# Swapping side chains in a minibinder for a DUF1854 protein

The target is a DUF1854 domain-containing protein from unclassified Armatimonadota: MKLFYAPEGRLRLTMEDRSHLDVVPAWAAPRTHPDRYLSLLDSKGKEILMLERLEDAGADNVEVLRQELRRRYLYSQVRRVNAVRMEFGATYWSVETDRGHRDFVTQSLQENAQWIDEEFLLLIDVEGNHYQVKPVSALDPDSLRRLRSVV

The starting design is a 71-residue minibinder: SLERNEETKKELRVEFDKLAKEPEYSQYPVTEEEFQEFIEYYMRVKLLAPGADPLDITEAFLNYIKADKGQ

Co-folded model of the target and the binder:
Amino acid sequence: MKLFYAPEGRLRLTMEDRSHLDVVPAWAAPRTHPDRYLSLLDSKGKEILMLERLEDAGADNVEVLRQELRRRYLYSQVRRVNAVRMEFGATYWSVETDRGHRDFVTQSLQENAQWIDEEFLLLIDVEGNHYQVKPVSALDPDSLRRLRSVV
Amino acid sequence: SLERNEETKKELRVEFDKLAKEPEYSQYPVTEEEFQEFIEYYMRVKLLAPGADPLDITEAFLNYIKADKGQ
């Protein structure tokens, strides 16, 4: 098998009998098995195959997978919510993060905001940047109120 | 919303239990802790692949369970 970007930012997988566009790597059990059981999903979220270990993909493919996993699993930790505003289906955020201040836009919160549990919220903005709130109870009261007004 | 999240978890439990009873997966009982891992996997996959079908996500997770417990 071969994993590669074509065009830039679009991960593809070619196998002997088929090829896949827009391949998505996803860890099945990142807490219990942090370096094992990586699902390779197609664009519809159906599993193409599962790697029991990352190195089973082969050296060239491992490098590509590490790049994609860093892009999809790198989160900015939200420390404070300064403002949120909803306009015409888009939500505008002003936050403080462990990586500094961020202003960003989320399109559909139904698709771009996911509660992992009552203390753990994930967000993805229109540019594909990832944000997390963990734990939600650590937010100051004003930030919590602003967050809960939209999610 | 958080309220919608609780409703989603209930729906996922029903679908998960149905698929986990299929002959391919029924030999590998899933614990409550593993079901919570499934919930996290599901929510992350929906962010990574918004059009993903819940059944397909469930199958992918049960394939992990089978691989891990079948060794």

The site spans the target's strands and neighboring loops and helices. The binder's second helix lies across the middle, meeting target residues such as Trp27, Leu41 and Leu122. Its first helix reaches target Trp115, while its third runs past target Tyr37, Lys46 and Glu47.

Structures and effects here are computed rather than measured, with each outcome resting on how a predicted interface is rated. Every variant makes one swap in the best binder so far, called the template.

## Tyr41Phe

Does Tyr41Phe make binding tighter, looser or the same?

Prediction: Tighter. In helix 2, the tyrosine rests against target Ala26, Trp27 and Ala28 and hydrogen-bonds to target Ser39. Phenylalanine loses that bond but packs against all four, suggesting that this patch prefers a nonpolar ring. The gain comes even though binder Leu2 and Glu3 lose contact with target Arg148. This variant becomes the template.

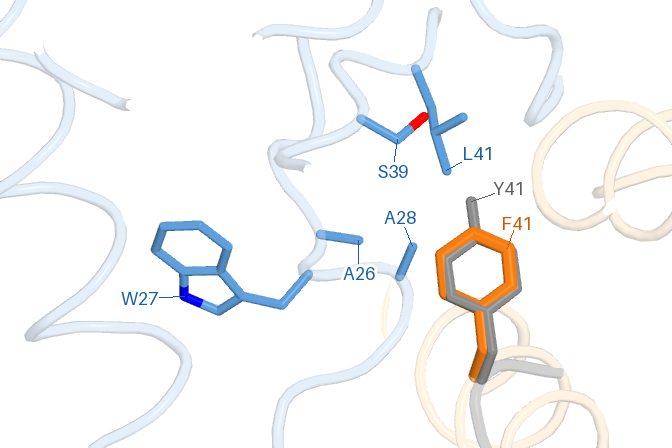
Tyr41Phe, with the old side chain gray, the new one orange, and target Ala26, Trp27, Ala28, Ser39 and Leu41 blue. These views use one predicted model apiece and draw its polar contacts as dashes; a bond that most other predictions lack is treated as absent in the text.

## Asn5Ser

Does Asn5Ser enhance binding to the target?

Prediction: No, binding is essentially unaltered. Both side chains sit against target Trp115 from helix 1. Serine adds a hydrogen bond to that residue's backbone, and binder Leu2 regains target Arg148, but no clear benefit follows. The template keeps asparagine.

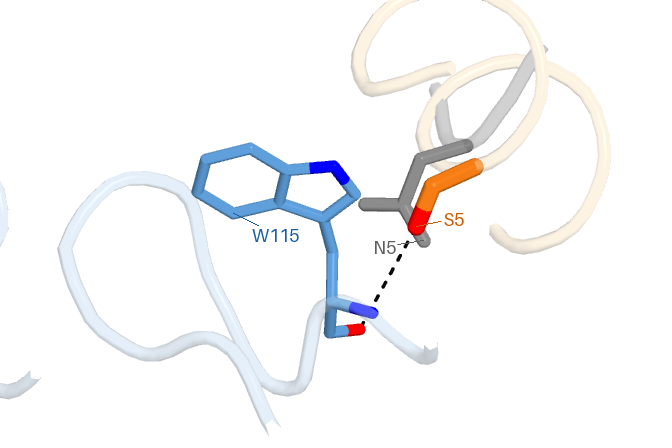
Asn5Ser beside target Trp115.

## Tyr64Glu

What happens to binding if Tyr64Glu goes in?

Prediction: Binding decreases sharply. The helix 3 tyrosine nestles among target Ala28, Ala29, His33 and Tyr37. Glutamate reaches target Met50 but gives up Ala29 and His33. It probably covers this surface less well than a broad ring, and partly burying a charge is costly. Tyrosine stays.

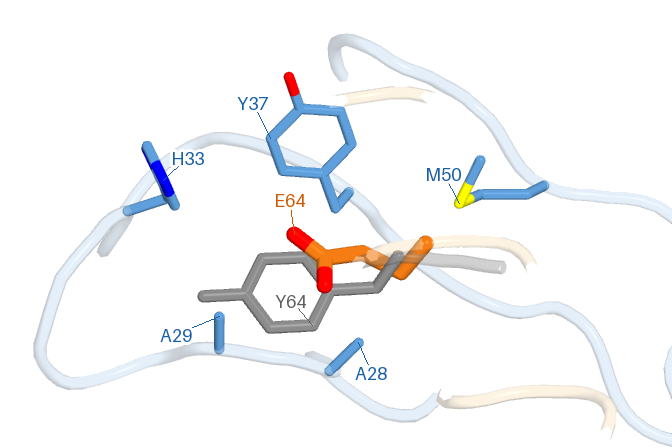
Tyr64Glu among target Ala28, Ala29, His33, Tyr37 and Met50.

## Ala52His

How would Ala52His change the binder's engagement with the target?

Prediction: It leaves engagement about the same. From the loop between helices 2 and 3, alanine only grazes target Lys44 and Gly45. The larger histidine merely brushes that lysine, so its extra bulk finds little to hold. The swap is not kept.

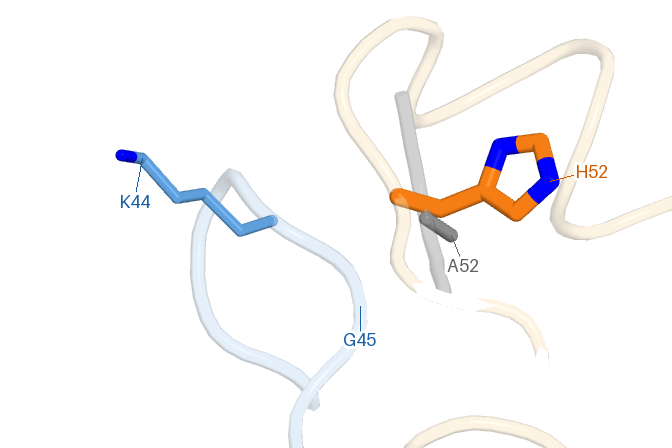
Ala52His near target Lys44 and Gly45.

## Gln71Arg

Does Gln71Arg gain or lose affinity compared with the template?

Prediction: Neither; affinity is roughly conserved. The binder's last residue hydrogen-bonds to target Tyr37 and Glu52. Arginine instead forms a salt bridge with that glutamate but also approaches the positive target Arg36, so attraction and repulsion may cancel. Glutamine remains.

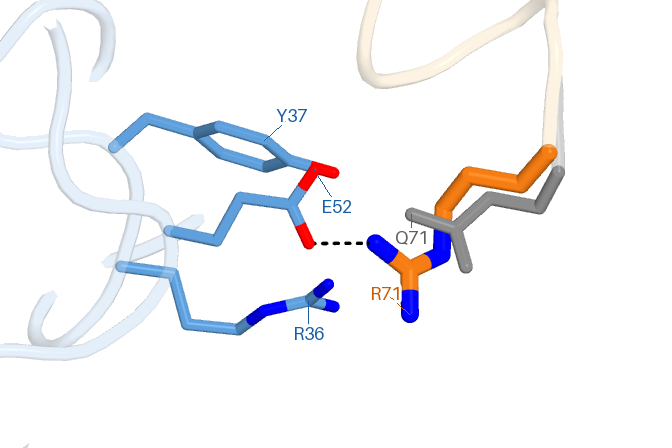
Gln71Arg with target Arg36, Tyr37 and Glu52.

## Glu37Tyr

Is Glu37Tyr likely to make the binder stickier?

Prediction: No, likely less sticky. This helix 2 glutamate hydrogen-bonds to target Thr32. Tyrosine trades the bond for packing against target Arg31 and Thr32. A negative hydrogen-bond acceptor plausibly suits this arginine-bearing loop better than a bulky ring does. The template keeps glutamate.

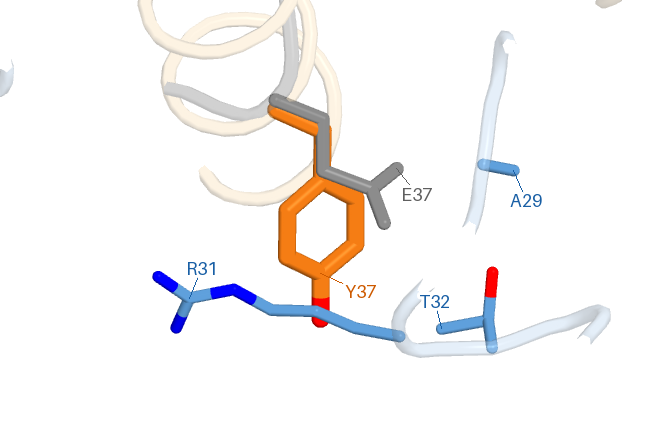
Glu37Tyr beside target Ala29, Arg31 and Thr32.

## Glu6Lys

What is the verdict on Glu6Lys: tighter, looser or the same binding?

Prediction: About the same. The helix 1 glutamate sits near a like charge, target Glu118. Lysine removes that pairing but finds no lasting partner. The repulsion may be weak to begin with, perhaps screened by water, and the swap is dropped.

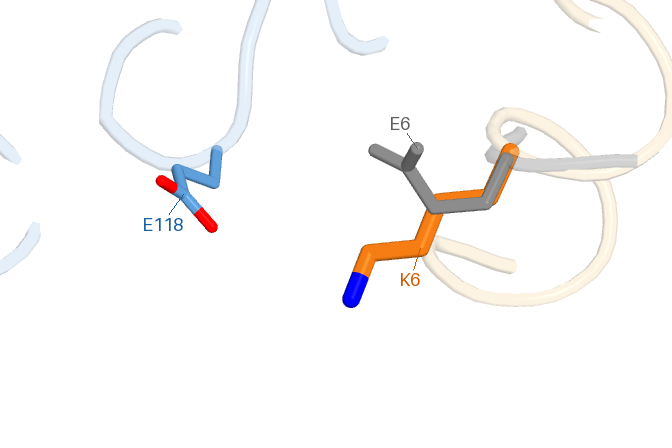
Glu6Lys near target Glu118.

## Pro50Phe

Does the Pro50Phe variant enhance binding?

Prediction: No, binding hardly changes. In the loop after helix 2, proline leans on target Glu111. Phenylalanine keeps that contact and adds target Gln110, but these polar neighbors may offer a hydrophobic ring little reward. Proline stays.

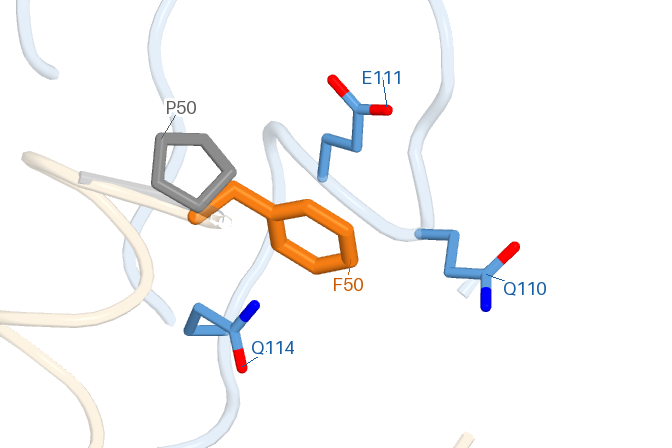
Pro50Phe with target Gln110, Glu111 and Gln114.

## Asp56Asn

What happens to binding when Asp56Asn is introduced?

Prediction: Binding increases. In helix 3, aspartate lies against target Lys46 without forming a salt bridge. Asparagine keeps that contact, adds target Gly45 and hydrogen-bonds to the backbone of target Lys44. Its amide can donate a hydrogen bond, which a charged aspartate cannot, and this likely explains the gain. The template now carries Tyr41Phe + Asp56Asn.

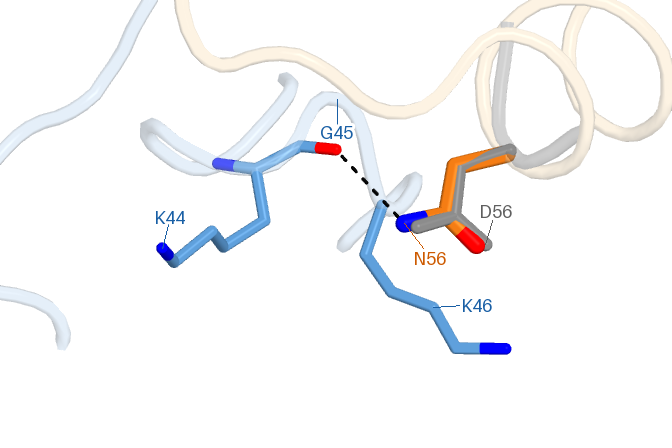
Asp56Asn beside target Lys44, Gly45 and Lys46.

## Leu48Ser

How does Leu48Ser affect engagement with the target?

Prediction: Engagement is largely unchanged. The helix 2 leucine touches target Val24 and Arg72. Serine still meets the valine and hydrogen-bonds to the arginine, which may make up for its smaller nonpolar surface. Leucine is retained.

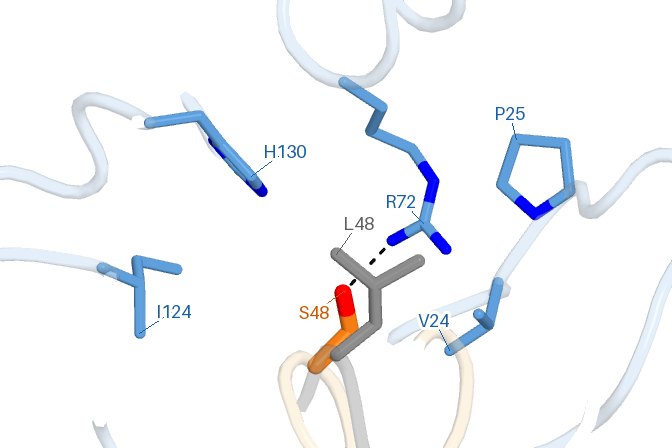
Leu48Ser among target Val24, Pro25, Arg72, Ile124 and His130.

## Asn5Ser on the updated template

With binder Asn56 in place, does Asn5Ser gain or lose affinity?

Prediction: Neither; affinity holds about steady. In this template, asparagine and serine both pack against target Trp115 and hydrogen-bond to its backbone. Either small polar residue seems able to do the job, and asparagine stays.

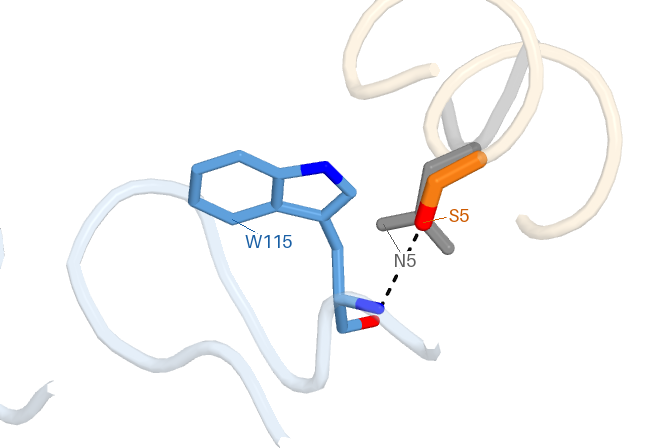
Asn5Ser next to target Trp115.

## Phe41His

Is Phe41His likely to make the binder stickier toward the target?

Prediction: No, likely less sticky. Phenylalanine covers target Ala26, Trp27, Ala28 and Ser39. Histidine hydrogen-bonds to the backbone of target Trp27 but packs only against Ala28. As with tyrosine, a more polar ring gains a bond yet fares worse, which points again to nonpolar packing. Phenylalanine remains.

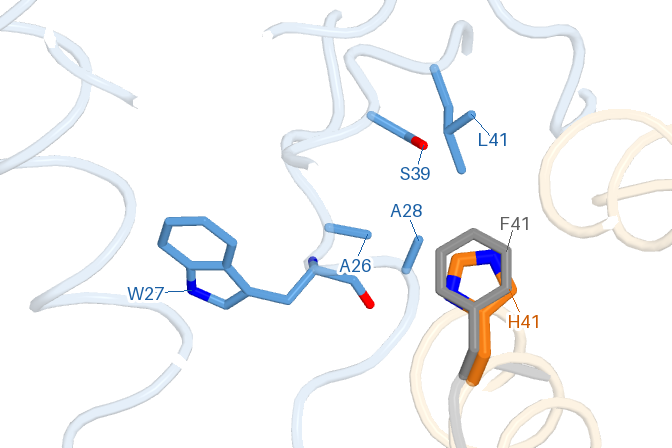
Phe41His with target Ala26, Trp27, Ala28, Ser39 and Leu41.

## Leu19Lys

Is binding tighter, looser or the same with Leu19Lys?

Prediction: Much the same. Neither leucine nor lysine keeps contact with the target from this spot in helix 1, so the new charge has no obvious partner there. The template is unchanged.

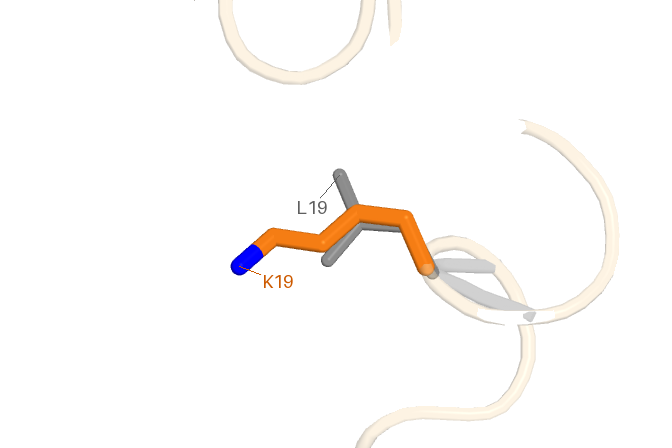
Leu19Lys, with no target residue near enough to draw.

## Ala20Lys

Does Ala20Lys improve binding?

Prediction: No, binding is effectively unaltered. The next position in helix 1 also lies away from the interface, and even the long lysine makes no sustained contact with the target. Alanine stays.

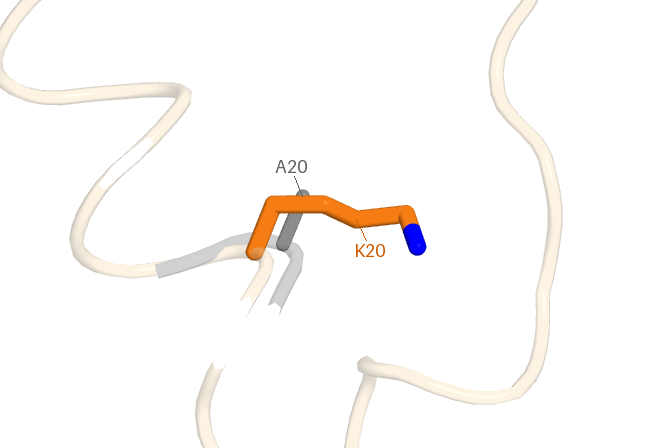
Ala20Lys, with no target residue within drawing range.

## Asn63Glu

What does introducing Asn63Glu do to binding?

Prediction: Binding stays roughly put. The helix 3 asparagine hydrogen-bonds to target Glu47, whereas glutamate only skims target Glu47 and Met50. Losing the bond and adding an acid near another acid might seem costly, so the contacts do not readily explain this result. Asparagine is kept.

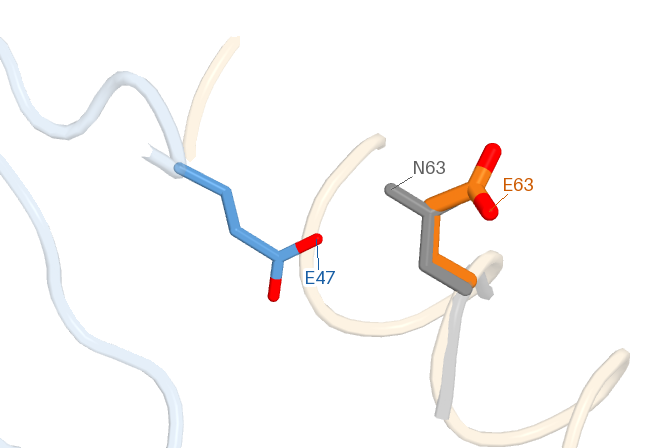
Asn63Glu beside target Glu47.

## Leu47Met

How would Leu47Met alter engagement?

Prediction: It leaves engagement about level. From helix 2, leucine presses against target Asn112, Ala113, Gln114, Leu122 and Ile124. Methionine covers nearly the same patch, exchanging target Ala113 for Leu123. The two similarly sized hydrophobic residues appear interchangeable, and leucine remains.

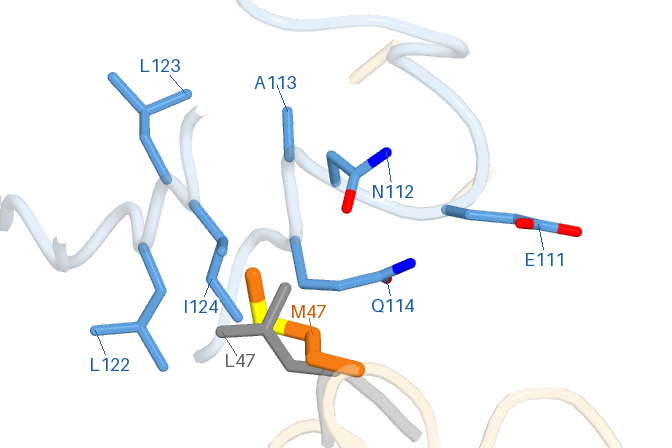
Leu47Met among target Asn112, Ala113, Gln114, Leu122, Leu123 and Ile124.

## Lys46Leu

Does the binder gain or lose affinity with Lys46Leu?

Prediction: Neither; affinity is broadly conserved. The binder's own Lys46, in helix 2, makes only glancing contact with target Glu111 and Gln114, and leucine just brushes the latter. Binder Glu37 and Glu40 pick up packing around target Pro30 without evident benefit. The swap is set aside.

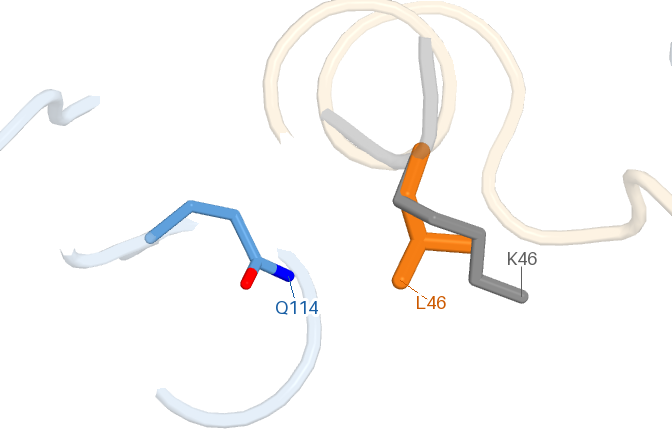
Binder swap Lys46Leu near target Gln114.

## Leu2Phe

Would Leu2Phe make the binder stickier?

Prediction: No, likely unchanged. At the start of helix 1, leucine contacts target Trp115, Glu118 and Arg148. Phenylalanine holds the first two and loses the arginine, so an aromatic ring seems to offer no advantage here. Leucine stays.

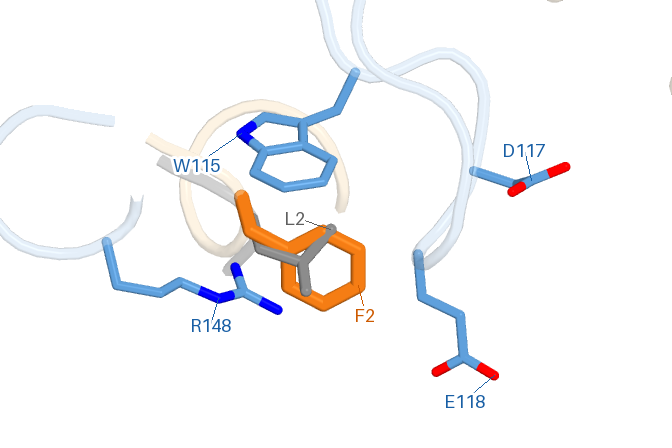
Leu2Phe with target Trp115, Asp117, Glu118 and Arg148.

## Ala52Val

What is the verdict on Ala52Val: tighter, looser or the same?

Prediction: About the same. The loop alanine lies at the fringe of target Ser43, Lys44 and Gly45, while valine settles more firmly against the last two. As with histidine, extra bulk brings no clear gain, perhaps because this position is peripheral. The template keeps alanine.

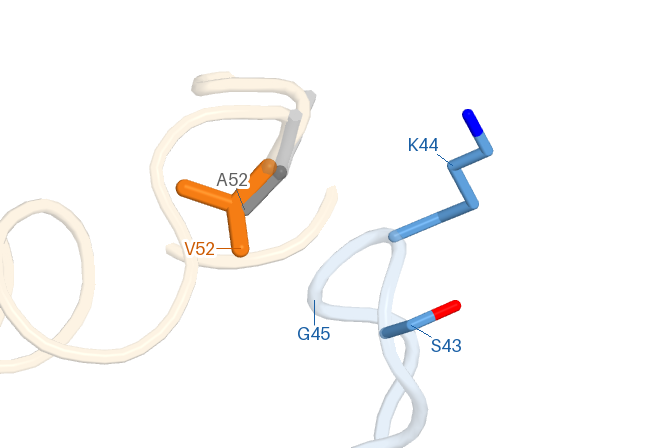
Ala52Val beside target Ser43, Lys44 and Gly45.

## The final design

The best design overall carries Tyr41Phe + Asp56Asn: SLERNEETKKELRVEFDKLAKEPEYSQYPVTEEEFQEFIEFYMRVKLLAPGADPLNITEAFLNYIKADKGQ

It is predicted to bind far better than the starting design, and its interface is modelled with confidence. Both swaps change polarity or charge while nearly preserving shape.

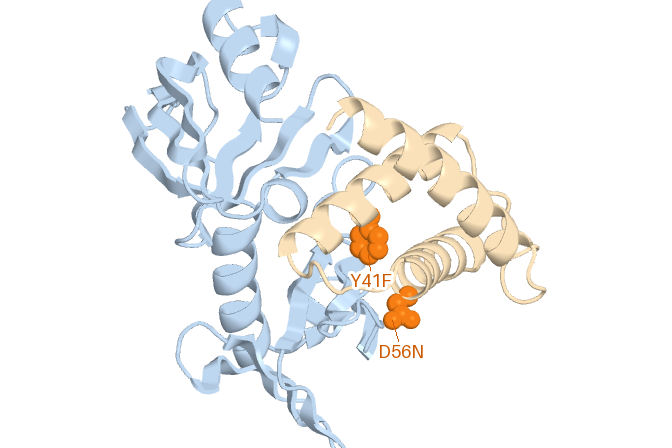
The final complex, with the target pale blue, the binder pale orange, and the Tyr41Phe + Asp56Asn side chains as orange spheres.

## What this target wants from a binder

The predictions favor aromatic rings at two binder positions around target Ala28: a nonpolar phenylalanine at 41 and a tyrosine at 64, although glutamate is the only alternative tried at 64. They also favor well-matched polar groups facing the target's loops, with binder Asn56 bonding to the backbone of target Lys44 and binder Glu37 to target Thr32.

Helix 2 supplies much of the remaining modelled interface. Position 47 accepts leucine or methionine, and 48 accepts leucine or serine. Binder Glu40 forms a salt bridge with target Arg31, while binder Met43, Arg44 and Val45 add packing, but no variant tests these four.

The predictions argue against a polar ring at binder position 41, a bulky aromatic in place of Glu37 and, most strongly, an acid in place of Tyr64. They give little reason to enlarge residues at the rim or add positive charge to helix 1, since an extra contact or a better-looking charge pairing often leaves predicted binding where it is.